A methionine set in a helix, with leucines, aromatic rings and charged side chains for company, marked this site on thymidylate kinase from Gammaproteobacteria. The binder was a nanobody, numbered here sequentially along its chain rather than by an antibody scheme.

Target sequence: MANAPSGFFLTIEGGEGAGKTTAVDFIKHWMSDRQLAFTETREPGGTQVAEELRALLLGHHGEPLSDITELLMMFAARSQNLFHNILPGLEAGEIVLCDRFTDATYAYQGGGRGLNTQPVETLENLVQGALRPDMTILLDVDPEIGMARAKGRSGELDRIEQEKMDFFIRVRNAYLERARQFPEQFEVIDAGQSLEGVQKQLLDVLERRLGAR

Starting nanobody: EVQLVESGGGVVQPGRSLRLSCAASGFTVSGYSMHWVRQAPGKGLEWIGNIDPKGTIKYNPSLKSLVTISRDDSTNTLYLQMNSLRAEDTAIYYCARVYPPPFDVDDDDDGVYWGKGTLVTVSS

In silico complex, binder last:
Amino acid sequence: MANAPSGFFLTIEGGEGAGKTTAVDFIKHWMSDRQLAFTETREPGGTQVAEELRALLLGHHGEPLSDITELLMMFAARSQNLFHNILPGLEAGEIVLCDRFTDATYAYQGGGRGLNTQPVETLENLVQGALRPDMTILLDVDPEIGMARAKGRSGELDRIEQEKMDFFIRVRNAYLERARQFPEQFEVIDAGQSLEGVQKQLLDVLERRLGAR
Amino acid sequence: EVQLVESGGGVVQPGRSLRLSCAASGFTVSGYSMHWVRQAPGKGLEWIGNIDPKGTIKYNPSLKSLVTISRDDSTNTLYLQMNSLRAEDTAIYYCARVYPPPFDVDDDDDGVYWGKGTLVTVSS
């Protein structure tokens, strides 16, 4: 009975300017060099319907999305991604590399928006069942550094950025709380280091967790 | 269409008070973090404060005793009350809407909409 996935579910997490694109590329090259089979996806997105939901989530509407509506749309996109990409890849015995997953929802909707986590837990169980990442690489960076990187400025923020900074501090704190609660799932990377320093940390993690495959 | 229109500016004598309005259309002000910012002639932007959807207000510490931010949900309008005005308060005053993204986004869309500004001139 093939009830449990046999692959490895790897997620990548991090806030603004944490360097996720560069880290994902490094991980993909490492896996390719070792001839490891993998499927890559992202959230929200990764399927036609999920990309439409992503566009709605990022759109400028004449009304704000309620916190519950935003949450439901994130999980709707996640459900499609699970059905079309994640579960099939895991059943095929592959590594599934997913850029963002439910930990991002705890971070942004929970920590950032201030939403009670009980609805997040309910939807997590409904949509995923028992499925959780085997490993989550969290690119942790001081939000001041991360926002400067995203805007191409070296550490200068104007006063209006204060609101955005407070939000991203809550996001970071929520990610770190998740990492504390699930230490066997999370590998926290100090993304405030140089590119070479970040890549050295990533290499150590990949060799420890995936080197025997 | 999202729009922010500031009003209530003009020439005012030192020591007087003034209330600025920011009328929003195309969205509900109570659903977003709303900010007041000013720019004095030849200077950079100076943040005044904000009100978030829960009604929590934060102020620039250097201006906190001089200003009050409020929001009227029934008229979809943000207000800035300024007291004991001085010549140094001469500036263009802007309101802005800030809505942080629902996940990390590397795009140019920073989630900030600016009004057109209203000029306040404090002179005798």

All structures were computed, and each outcome came from comparing modelled interfaces, with nothing measured. Every trial was built on the best design so far, called the parent sequence.

Trial 1 made P100F+D104P in CDR3 of the starting nanobody, which had no reliable placement from which to read contacts. The pair was predicted to be advantageous and was kept. F100 lay against the target's E163, K164 and F167 and hydrogen bonded through its backbone to R113, while P104 rested on the target's R100 and Y108. An added aromatic surface and a stiffer loop may both have helped.

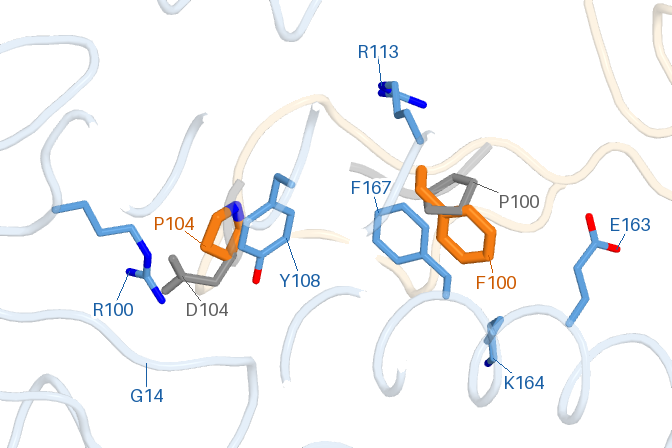
P100F+D104P, with old side chains in gray, new ones in orange, and target residues including R100, Y108, R113 and F167 in blue. Only one of the repeated predictions is pictured each time, with dashes for its possible hydrogen bonds; the text counts only contacts that most of the models share.

Trial 2 made P53R in CDR2, where the proline had no consistent partner. This change was predicted to be advantageous and entered the parent sequence. R53 formed a salt bridge with the target's D67, which in this background apparently outweighed the nearby positive charge of target R113.

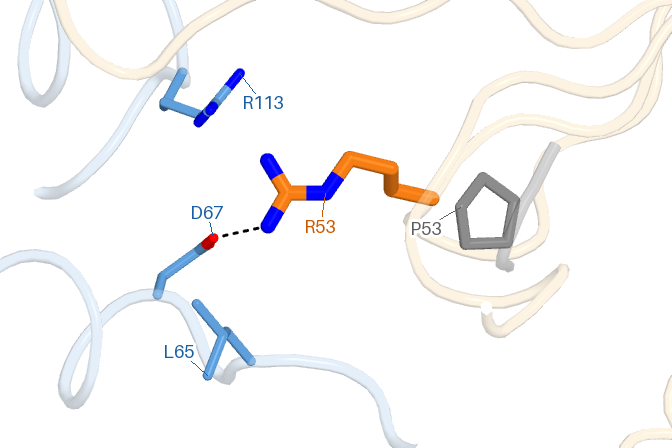
P53R beside target L65, D67 and R113.

Trial 3 combined F100Y+F103L. F100 had leaned on target E163, K164 and F167, and F103, also in CDR3, on a largely nonpolar patch of target P44, R54, L57, L58 and M74. The result was predicted to be severely damaging, and the nanobody could no longer be placed reliably. Leucine may have been too small for that patch, though the changes were not separated.

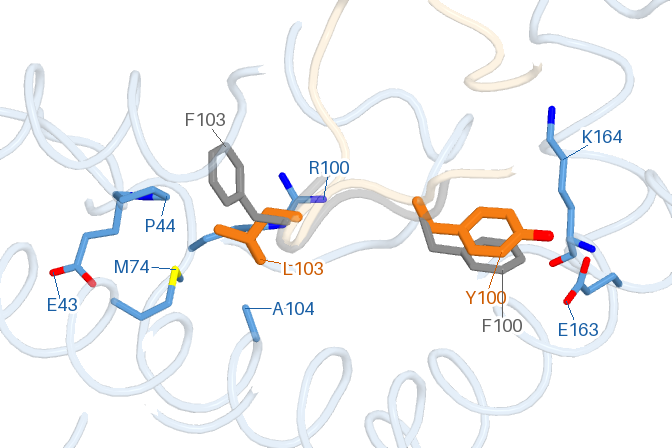
F100Y+F103L with target P44, M74, E163 and K164.

Trial 4, F100P+V105I, restored the original proline in place of the ring against target F167 and enlarged a CDR3 valine that touched target L58. It was predicted to be strongly damaging, leaving no dependable model of the complex. Proline lacks both an aromatic ring and a backbone NH, a plausible cause, but the isoleucine could have contributed.

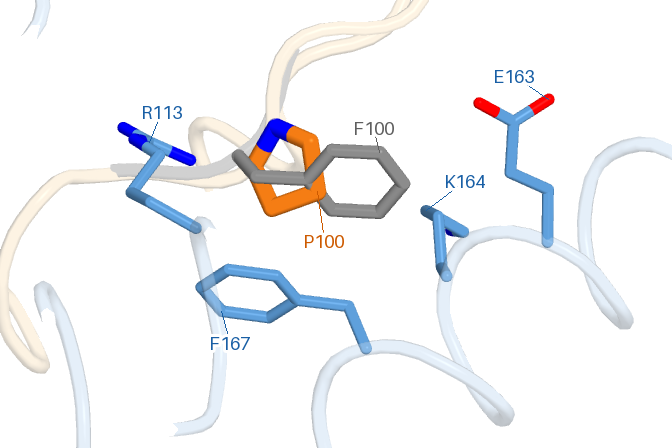
F100P near target R113, E163, K164 and F167.

In trial 5, R53G+F103W replaced the arginine paired with target D67 and the phenylalanine on the patch around target M74. The pair was predicted to be highly damaging. With no trustworthy arrangement to inspect, one could only guess that tryptophan was too bulky or that glycine loosened CDR2.

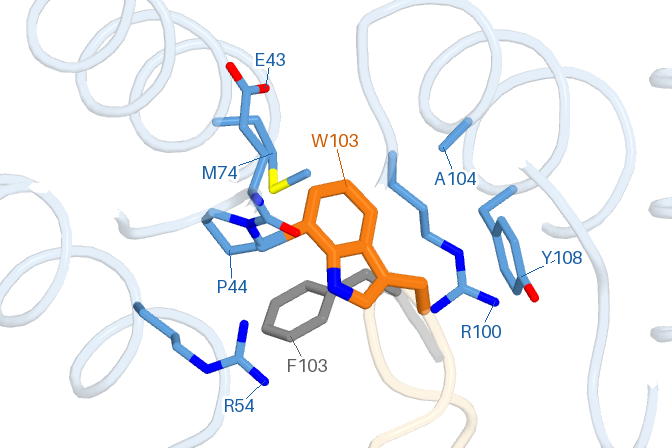
F103W among target P44, R54, M74 and Y108.

Trial 6 introduced Y32R+G111M. Y32 in CDR1 had hydrogen bonded to target H60, while G111 in CDR3 made no lasting contact. The combination was predicted to be advantageous and was carried forward. R32 only grazed H60, but M111 settled on target F168 and the binder's V98 met target E163. The new packing probably compensated for hydrogen bonds lost at binder positions 28, 32, 102 and 110, although neither change was tested alone.

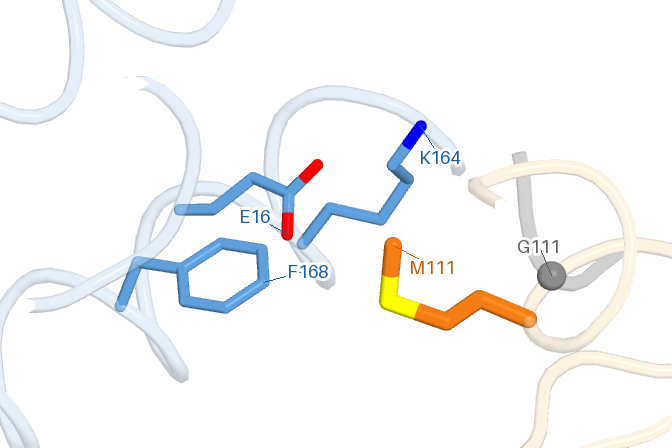
G111M with target E16, K164 and F168.

Trial 7, F103N+P104D, put polar side chains where F103 had covered the M74 patch and P104 had met target R100 and Y108. It was predicted to be damaging. N103 touched target M74, A104 and Y108 and hydrogen bonded to R100 and T105, and D104 formed a salt bridge with target R54. These polar contacts seemingly could not replace a ring lying across the target's leucines.

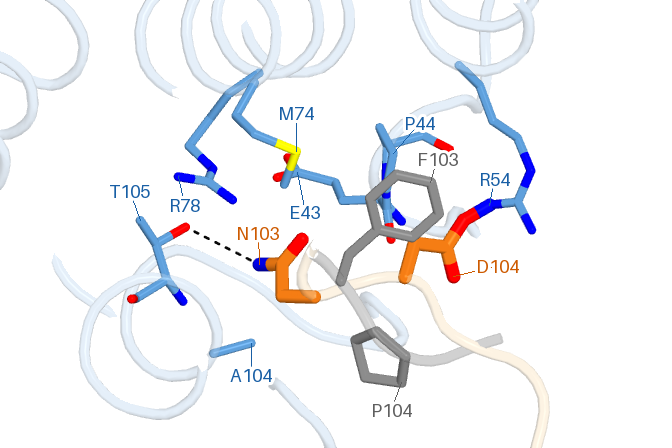
F103N+P104D with target P44, R54, M74 and T105.

Trial 8 was the reversion R53P, removing the salt bridge partner of target D67. It was predicted to be tolerated, with no clear difference, and the parent sequence kept R53. The proline again found no regular contact, so the bridge appeared to matter less in this background than in trial 2. The contacts did not show why.

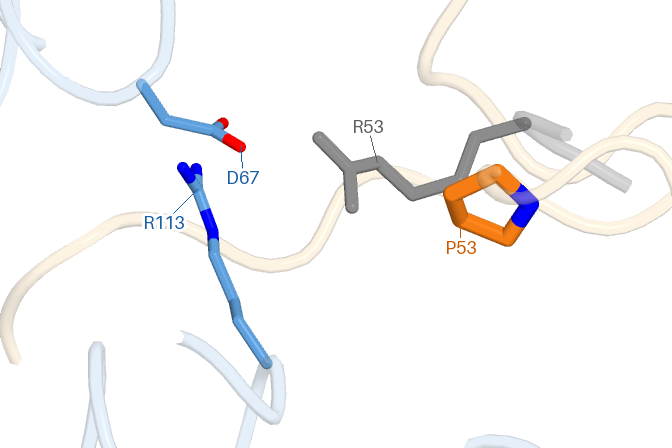
R53P beside target D67 and R113.

Trial 9 made K58W+F100W. K58 in CDR2 had no stable partner, and F100 sat against target E163, K164 and F167. The pair was predicted to be tolerated but brought no gain and was not kept. W58 reached target R159, and W100 preserved the backbone bond to R113 and the packing on F167 while hydrogen bonding to E163. Position 100 seemed to have room for a larger ring.

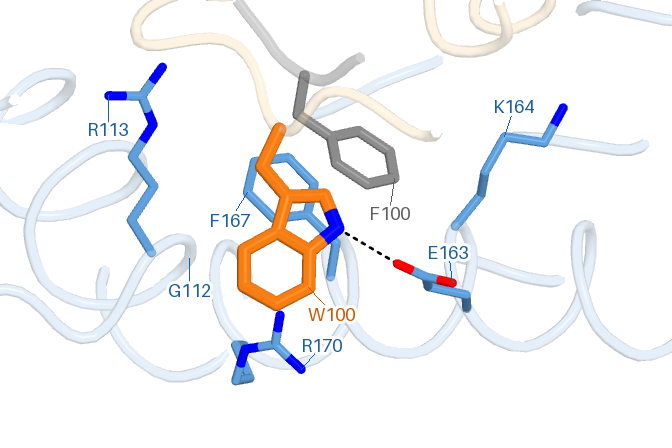
F100W with target R113, E163, K164 and F167.

In trial 10, T28A+V105L altered a CDR1 threonine lying along target G62, E63 and P64, and a valine that by then only brushed target E16 and L58. This was predicted to be advantageous and became the parent sequence. A28 touched just P64, and L105 stayed as marginal as the valine. The benefit may have been indirect, since the binder's P101 gained target F167, P102 gained M74, and D108 gained a backbone hydrogen bond to K164.

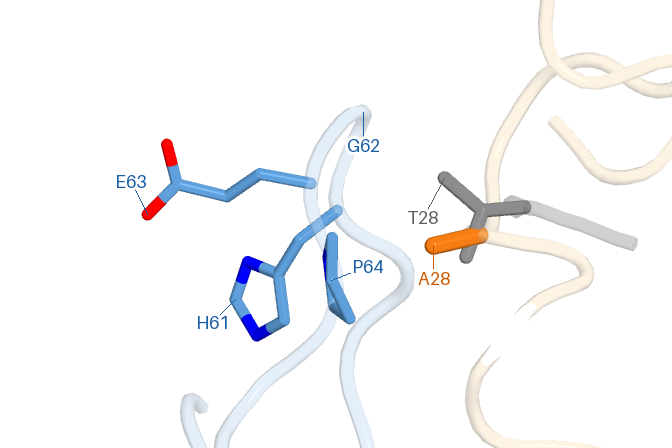
T28A along target H61, G62, E63 and P64.

Trial 11, A28H+M111W, enlarged the alanine on target P64 and the methionine then lying on target K164, F167 and F168. It was predicted to be damaging. H28 still met P64, but W111 did not reach F167, and the binder lost the backbone bonds from G26 to target H61 and from D108 to target K164. Either bulkier residue might have nudged its loop out of position.

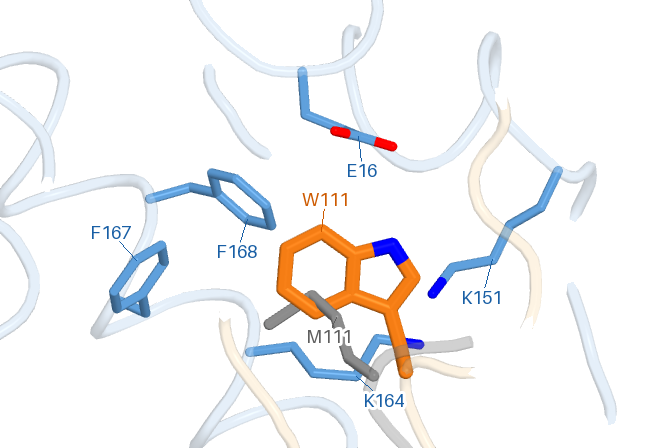
M111W near target K164, F167 and F168.

Trial 12 tested S30Y+V112Q. S30 in CDR1 had skimmed target P64, and V112 in CDR3 had rested on target I160 and K164. The changes were predicted to be damaging. Y30 lay on P64, Q112 kept I160 and hydrogen bonded to target E161, and the binder's D106 gained salt bridges to target R42 and R54. The losses perhaps counted for more: the binder's P102 left M74, and D108 gave up its salt bridge and backbone bond to K164.

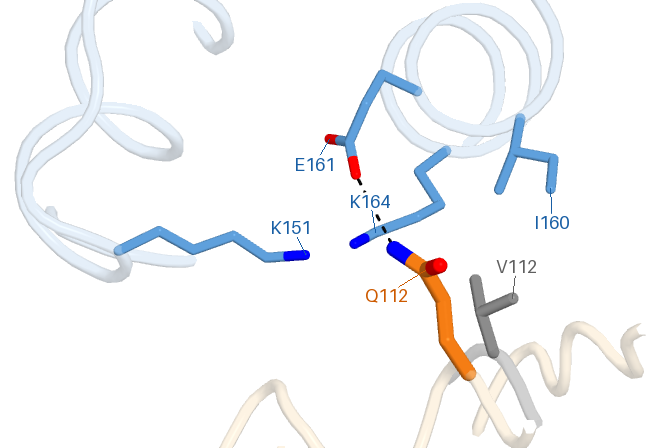
V112Q with target K151, I160, E161 and K164.

Trial 13 made the single change P101E at the CDR3 proline touching target F167. It was predicted to be severely damaging. E101 lay against target L58 instead, and neighboring P102 moved from target M74 and Q109 to L57 and E70. That shift suggested the proline had held the loop in shape, although the added charge may also have hurt.

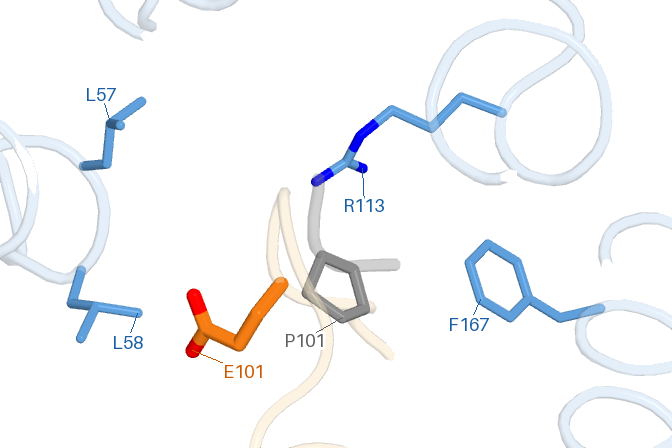
P101E with target L57, L58, R113 and F167.

Trial 14, R53Q+P101D, replaced the same proline along with the arginine contacting target D67 and R113. This too was predicted to be strongly damaging. Q53 had no consistent partner, D101 turned to target L58, and P102 shifted as before. The resemblance to trial 13, and the tolerated loss of R53 in trial 8, pointed to position 101 as the likelier cause.

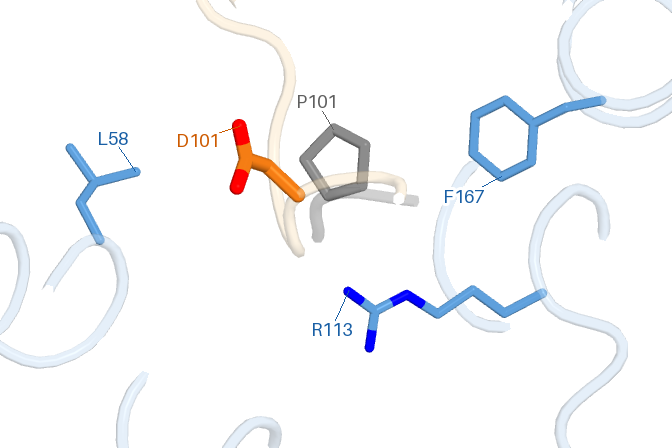
P101D with target L58, R113 and F167.

Trial 15 made V98A+F100N in CDR3. V98 had lightly touched target I160, E163 and K164, while F100 lay on E163 and F167 with its backbone bonded to R113. The pair was predicted to be highly damaging, and no credible placement remained. Loss of the aromatic ring would fit trial 4, but both trials carried a second change.

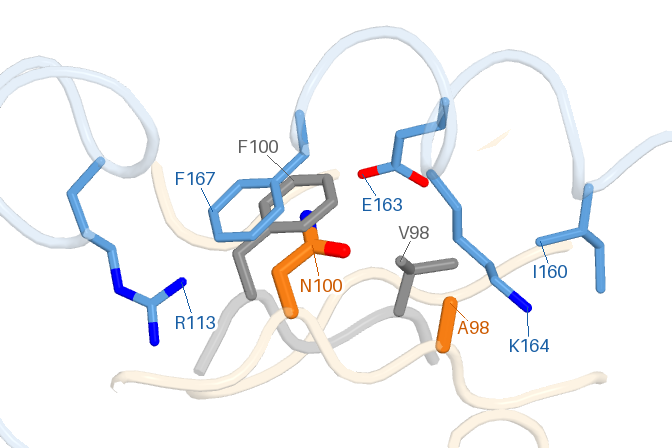
V98A+F100N near target R113, I160, E163 and F167.

Trial 16 combined F100Y+P104D, changing the ring on target E163 and F167 and the proline on target R100 and Y108. It was predicted to be tolerated, about level with the parent sequence, which was retained. Y100 kept the phenylalanine's contacts and hydrogen bonded to E163. D104 formed salt bridges with target K20 and R100, perhaps offsetting the packing lost by the binder's P102. In hindsight, this implicated the replacement of F103 in trials 3 and 7, although the backgrounds differed.

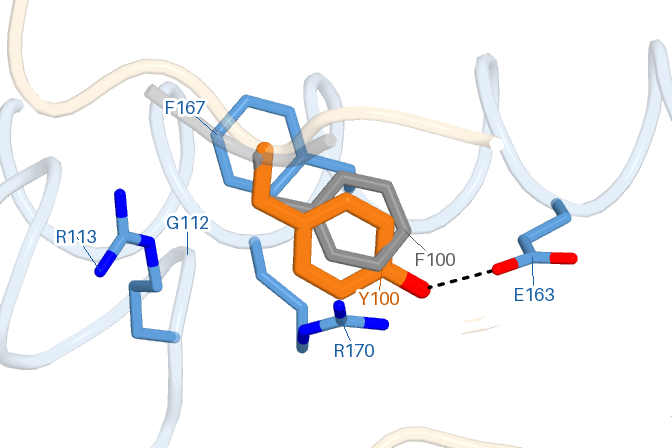
F100Y with target R113, E163, F167 and R170.

The best design was the one from trial 10, carrying T28A+Y32R+P53R+P100F+D104P+V105L+G111M. Together these changes were predicted to be greatly advantageous over the start, with moderate confidence in the modelled interface.

Final nanobody: EVQLVESGGGVVQPGRSLRLSCAASGFAVSGRSMHWVRQAPGKGLEWIGNIDRKGTIKYNPSLKSLVTISRDDSTNTLYLQMNSLRAEDTAIYYCARVYFPPFPLDDDDDMVYWGKGTLVTVSS

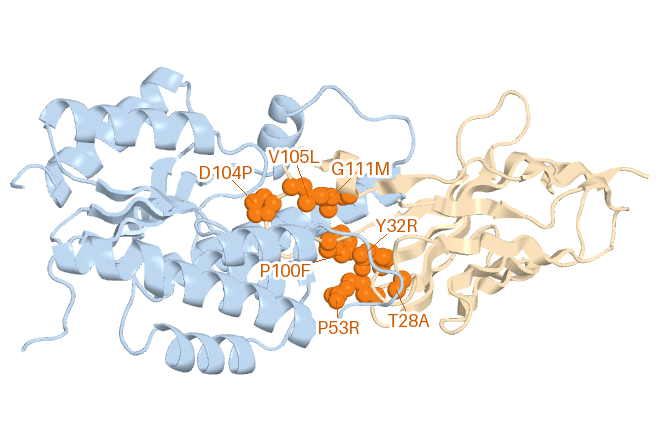
The final complex, with the target in pale blue, the binder in pale orange, and side chains that differ from the start as orange spheres.

Overall, the predictions favored a CDR3 built around aromatic rings and prolines. Binder position 100 suited an aromatic side chain against target E163 and F167, whether phenylalanine, tyrosine or tungsten. Position 101 suited proline, with P102 next to it on target M74 and Q109. Position 103 did best as phenylalanine on the patch of target L57, L58 and M74, while 104 accepted proline or an aspartate near target K20 and R100.

Around that core, the favored designs had methionine at 111 against target F167 and F168, valine at 112 on I160, aspartates at 108 and 109 facing the target's lysines, and a small residue at 28 beside P64. Arginine at 53 helped early but later appeared dispensable. The predictions argued most clearly against an acidic residue in place of P101. On the weaker evidence of paired changes, they also disfavored a nonaromatic residue at 100, any tested replacement of F103, and larger side chains at 28 and 111 or at 30 and 112.